The starting design was a 78-residue minibinder with two helices and long loops, set against proteasome assembly chaperone 4 from Clupeocephala.

Target: MNMENGACSGQSAVEAIGVHDFSEKLLEQVVHFHVMKLTGGFFLWVGASPVLSNLAVSMNSKFDSMPLSTLVLGDSSDTTPNSLAQRLTKKTKKQVFVSYNLPVTDSNLTLLVENRIRKEMELHPDKF

Starting binder: GKKRKLSKEDIEAFRRFGESFAEALDAYFELAKSASSSSSPPSSSSFLFAFLSLSKEELERLRDAFREAFEDIIEAFQ

In its first helix, the binder's Phe14, Phe17, Phe21 and Tyr28 lay against a largely hydrophobic surface on the target's strands. Its N-terminal loop ran alongside the target's Ser61 to Asp64, its central loop reached the target's Trp45, and its second helix met the target's Leu68, Thr70 and Val72. All structures and binding effects described here were computed, and however believable, none was measured.

## Variant 1: Y28Q

Y28Q was predicted to be harmless, with no gain either, so the starting design remained the current lead. In the first helix, Tyr28 had hydrogen-bonded to the target's His34 and rested on His34 and Met36. Glutamine kept only Met36, but the binder's Phe21 and Ala24 now touched that methionine too, perhaps compensating.

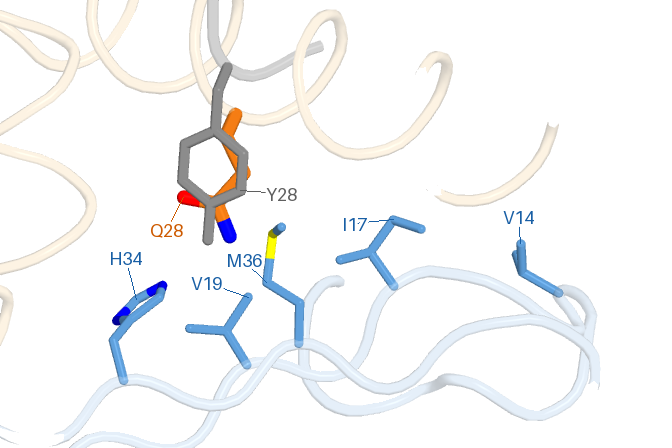
Y28Q near the target's His34 and Met36, with the old side chain in gray, the new one in orange and target residues in blue. Throughout, dashed lines are the polar contacts of just the one model drawn; some don't hold up in repeat predictions, and the text doesn't count them.

## Variant 2: A50L

Predicted affinity increased with A50L. Ala50, in the central loop, had only grazed the target's Pro50, whereas leucine reached Trp45, Pro50 and Val51. The larger hydrophobic side chain probably covered a nonpolar patch that a methyl group left open. This variant became the current lead.

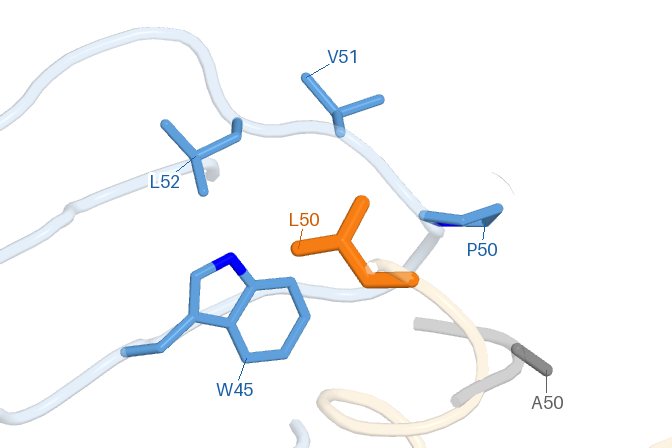
A50L with the target's Trp45, Pro50, Val51 and Leu52, the old binder laid onto the new pose.

## Variant 3: S20D

S20D was predicted to weaken binding. Ser20, in the first helix, had sat against the target's Thr39 and hydrogen-bonded to its backbone. Aspartate kept that bond, added another to Thr39 and touched Leu38, but the binder's Phe14 lost its backbone hydrogen bond to the target's Gln95. The extra bulk and charge may have nudged the helix.

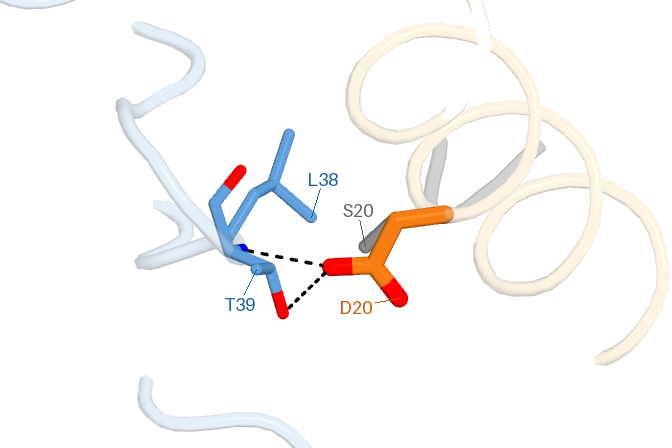
S20D beside the target's Leu38 and Thr39.

## Variant 4: I73F

The I73F swap was predicted to be harmful. In the second helix, Ile73 had leaned on the target's Thr70, and phenylalanine reached both Thr70 and Met59. Nothing was visibly lost, so the contacts left this result unexplained.

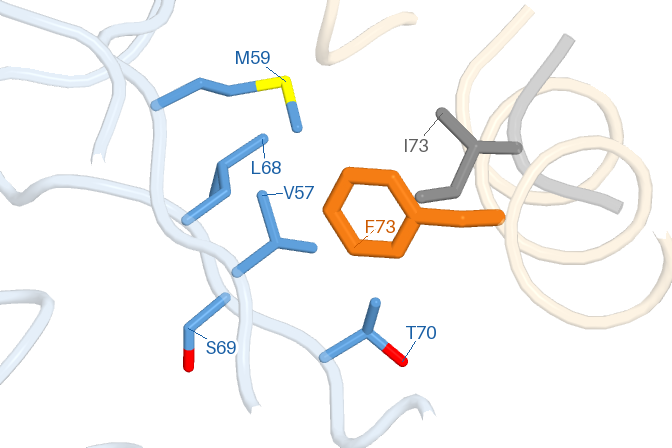
I73F among the target's Met59, Leu68 and Thr70.

## Variant 5: S20E

With S20E, predicted affinity decreased sharply. Like aspartate, glutamate kept serine's bond to the target's Thr39 backbone and made further contacts with Leu38 and Thr39. However, the binder's Ala13 and Phe14 lost their backbone hydrogen bonds to the target's Gln95, and its Leu6 left the target's Met59. The longer side chain apparently disturbed the fit more widely.

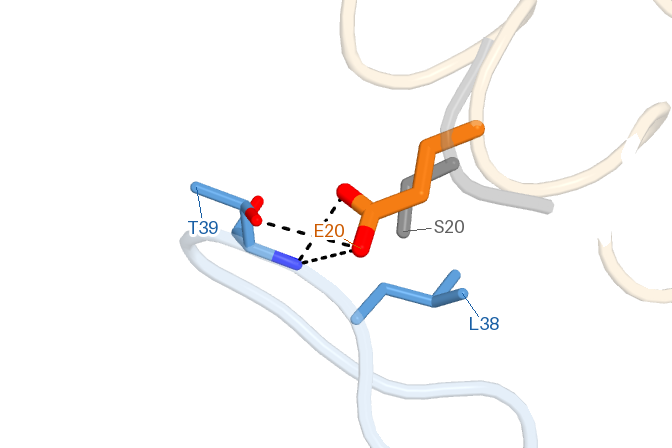
S20E next to the target's Leu38 and Thr39.

## Variant 6: S20G

S20G was predicted to destabilize the complex. Glycine gave up serine's hydrogen bond and packing at the target's Thr39, and only brushed Leu38. It also tends to loosen helices, so smallness alone did not seem to be enough here.

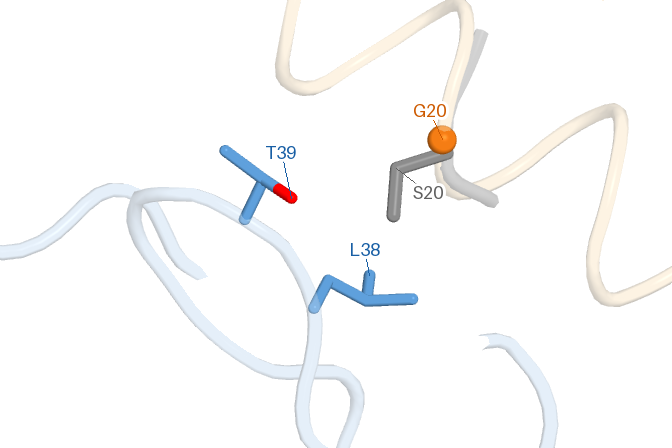
S20G with the target's Leu38 and Thr39.

## Variant 7: Y28T

Predicted binding weakened with Y28T. In the current lead, Tyr28 lay against the target's Val14 and Met36, but threonine scarcely reached Ile17 and Met36. Since the longer glutamine had been tolerated in the starting design, reach may have mattered more than the aromatic ring.

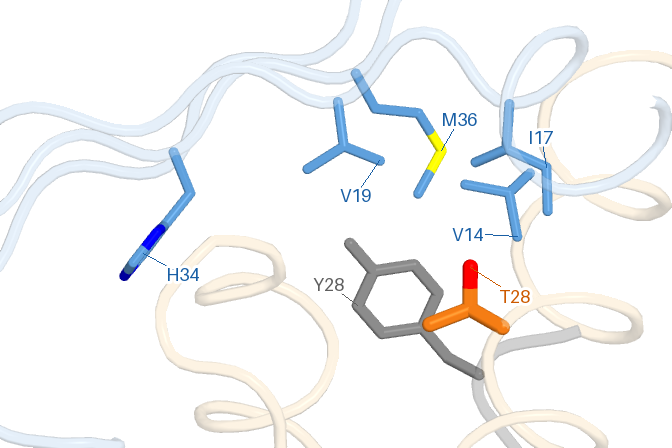
Y28T near the target's Val14, Ile17 and Met36.

## Variant 8: A24D

A24D was predicted to be very harmful. Ala24, in the first helix, had nestled against the target's Met36, and with aspartate the complex could not be modelled reliably. Burying a charge on this hydrophobic surface was a likely problem.

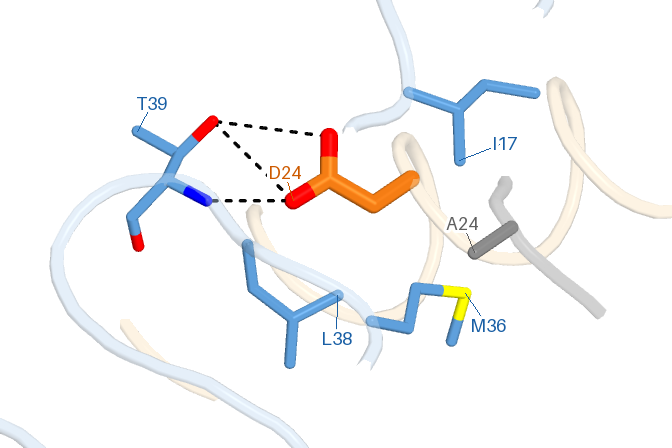
A24D among the target's Ile17, Met36, Leu38 and Thr39.

## Variant 9: A24V

A24V decreased predicted affinity. Valine kept alanine's contact with the target's Met36 and added Ile17, while the binder's Leu31 slipped off the target's Gln11. Even a nonpolar replacement may have been too bulky, and valine's branching suits helices less well than alanine does.

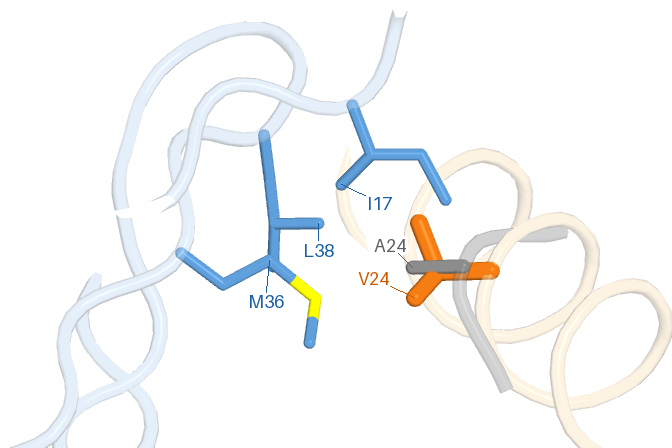
A24V beside the target's Ile17, Met36 and Leu38.

## Variant 10: D10E

D10E was predicted to strengthen binding greatly. Early in the first helix, the current lead's Asp10 had hardly reached the target's Lys62. Glutamate settled against Ser61 and Lys62 and hydrogen-bonded to the Lys62 backbone, probably thanks to its extra methylene group. Elsewhere, the binder's Tyr28 and Leu50 gained contacts while its Phe47 lost some. This variant, A50L/D10E, became the current lead.

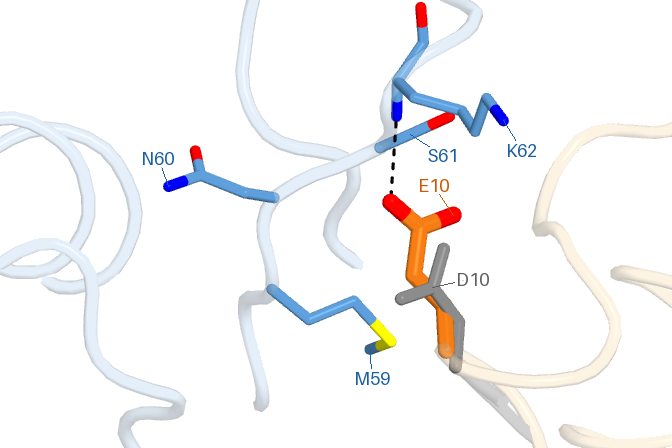
D10E alongside the target's Asn60, Ser61 and Lys62.

## Variant 11: L6W

L6W was predicted to destabilize the complex severely. In the N-terminal loop, Leu6 had fitted against the target's Met59, Ser61 and Leu68. Tryptophan traded Ser61 for Thr70, the binder shifted, and its Lys5 lost a backbone hydrogen bond to the target's Ser61. New polar contacts formed nearby, but seemingly could not offset an oversized ring.

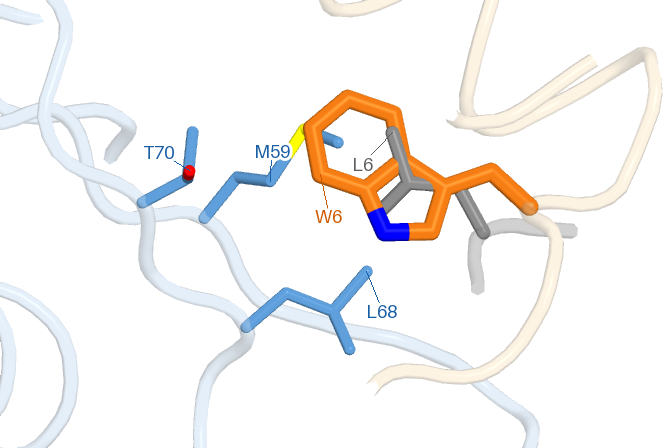
L6W with the target's Met59, Leu68 and Thr70, the old binder laid onto the new pose.

## Variant 12: F51K

Predicted affinity fell steeply with F51K. Phe51, in the central loop, had rested on the target's His34, Phe43 and Trp45. The lysine variant yielded no trustworthy binding arrangement, plausibly because a flexible, charged side chain was a poor match for this aromatic cluster.

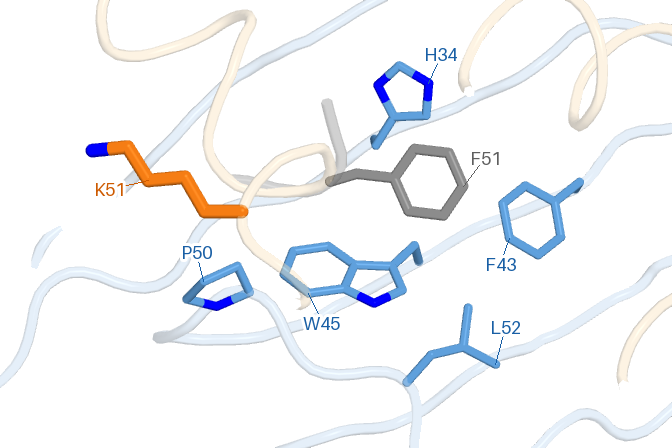
F51K near the target's His34, Phe43 and Trp45, the variant laid onto the earlier design's pose.

## Variant 13: F17V

F17V was predicted to weaken binding drastically. From the first helix, Phe17 had spanned the target's Leu38, Gly41, Phe42, Gln95, Val96 and Phe97. With valine, the binder could not be placed with confidence. Though hydrophobic, valine was probably too short to fill that site.

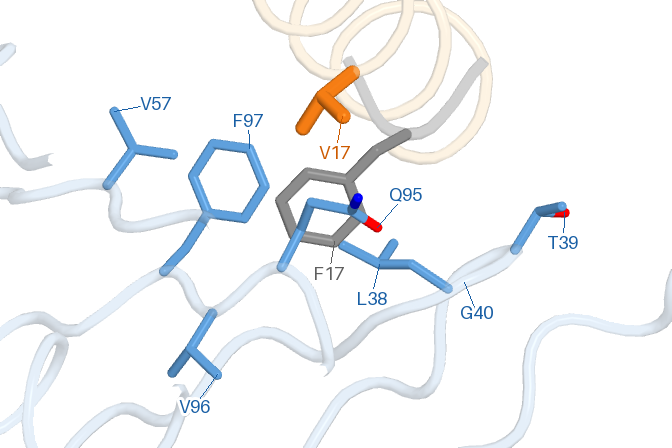
F17V among the target's Leu38, Gln95, Val96 and Phe97.

## Variant 14: E10I

The E10I swap was predicted to be highly harmful. Isoleucine still touched the target's Lys62, but lost glutamate's hydrogen bond there and its contact with Ser61. The binder's Lys5, Leu6 and Ser7 also lost contacts with that target loop, suggesting that Glu10 had helped hold the N-terminal segment in place.

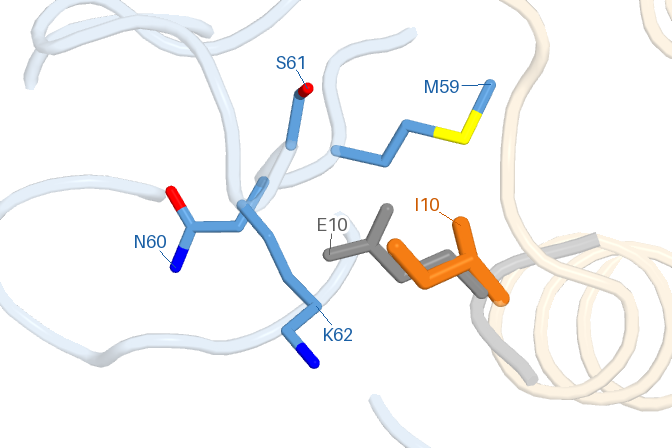
E10I next to the target's Ser61 and Lys62.

## Variant 15: F17E

F17E brought a large decrease in predicted affinity. No dependable model of the complex emerged once the ring between the target's Leu38 and Phe97 was gone. Glutamate presumably both underfilled the site and put a charge in nonpolar surroundings.

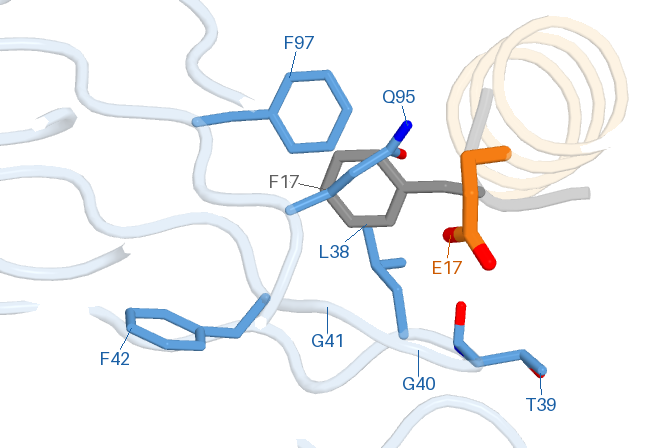
F17E with the target's Leu38, Phe42, Gln95 and Phe97.

## Variant 16: S20Y

S20Y was predicted to destabilize the complex badly. Serine had fitted closely against the target's Thr39, while the tyrosine variant had no convincing placement. Its hydroxyl sits at the end of a large ring, for which there was probably no room.

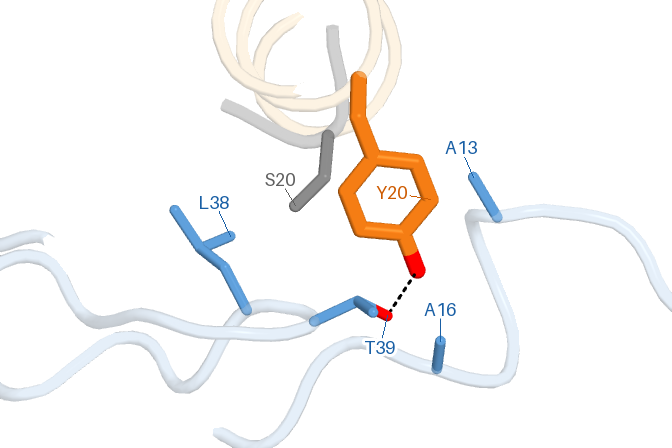
S20Y near the target's Ala13, Ala16, Leu38 and Thr39.

## Variant 17: F17L

Predicted binding was much weaker with F17L. Leucine retained phenylalanine's contacts with the target's Leu38, Gly41, Gln95 and Phe97, but missed Phe42 and Val96. The binder's Ala13 and Tyr28 also lost hydrogen bonds to the target's Gln95 and His34, respectively. Even this conservative swap suggested a need for the full, flat ring.

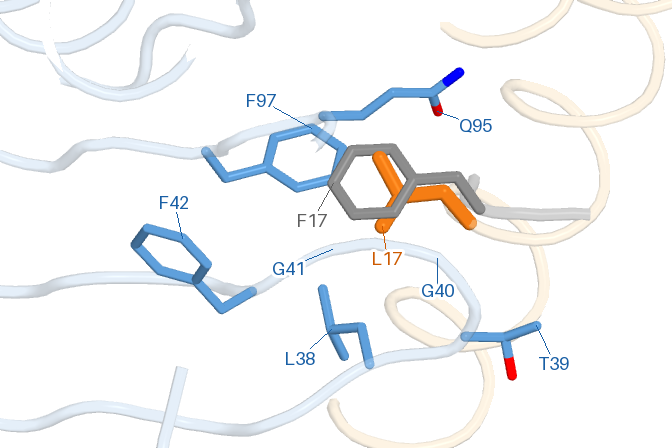
F17L among the target's Leu38, Gly41, Phe42, Gln95 and Phe97.

## Variant 18: F51Q

F51Q was predicted to be strongly harmful. Where phenylalanine had met the target's His34, Phe43 and Trp45, glutamine made no lasting contact. The binder shifted, and its Leu50 came away from the target's His32 and Ala48. Neutral glutamine thus fared poorly like lysine, pointing to loss of the ring as the shared cause.

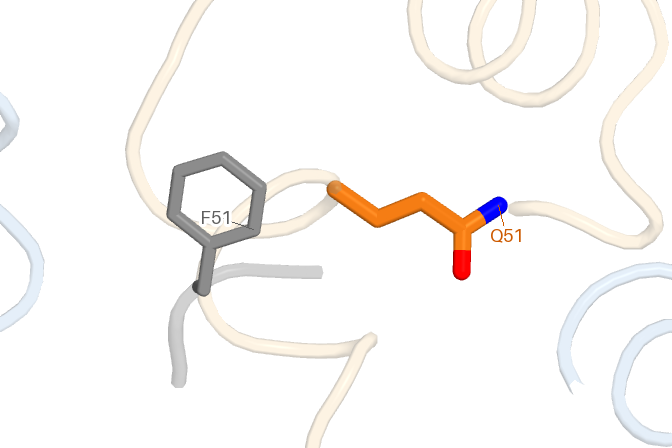
F51Q with the old binder laid onto the new pose and no target residue close enough to draw.

## Variant 19: E58N

With E58N, predicted affinity decreased. Glu58, in the second helix, had only skimmed the target's Leu52, and asparagine made no consistent contact. The binder's Tyr28 also lost hold of the target's His34, but so small a local change did not clearly explain the result.

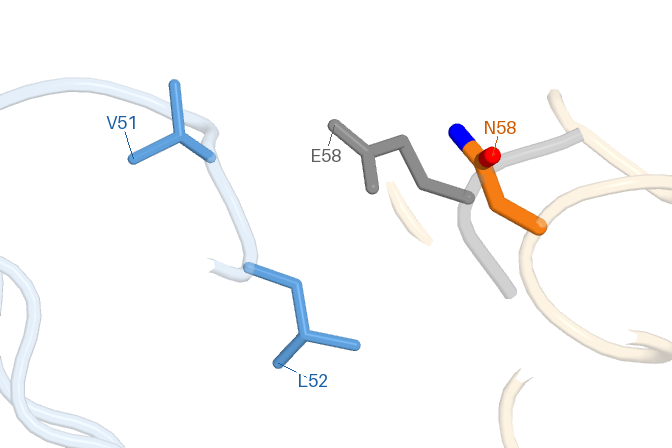
E58N near the target's Val51 and Leu52.

## What the target wants

The best design overall was A50L/D10E, with a confidently modelled interface and far stronger predicted binding than the start.

Final binder: GKKRKLSKEEIEAFRRFGESFAEALDAYFELAKSASSSSSPPSSSSFLFLFLSLSKEELERLRDAFREAFEDIIEAFQ

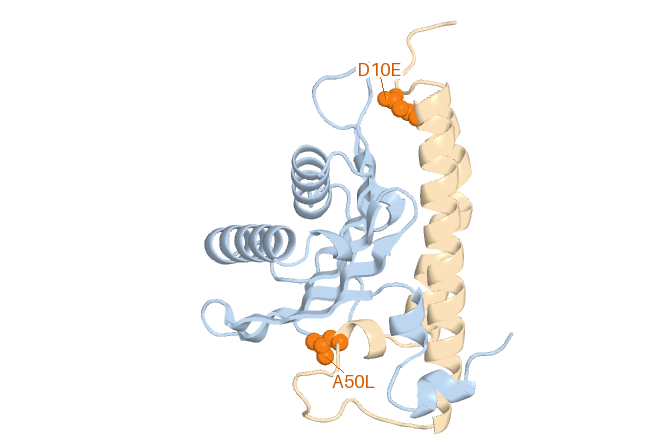
The final complex, with the target in pale blue, the binder in pale orange and the changed side chains, Glu10 and Leu50, as orange spheres.

The predictions favored phenylalanine at binder position 17, between the target's Leu38 and Phe97, and at 51, against its His34, Phe43 and Trp45. The binder's Phe14 and Phe21 also lined the interface but were never varied. Around this core, the models preferred leucine at 50 for the patch by the target's Trp45, and glutamate at 10, long and polar enough to bond to the target's Lys62 backbone.

Close-fitting binder positions did best with small side chains: serine at 20, with its hydrogen bond, and alanine at 24. Position 28 seemed to need reach, from tyrosine or glutamine. The predictions argued against smaller or polar replacements at 17 and 51, charge or bulk at 20 and 24, aromatic rings in place of Leu6 or Ile73, and asparagine in place of Glu58. Added contacts alone did not guarantee stronger predicted binding.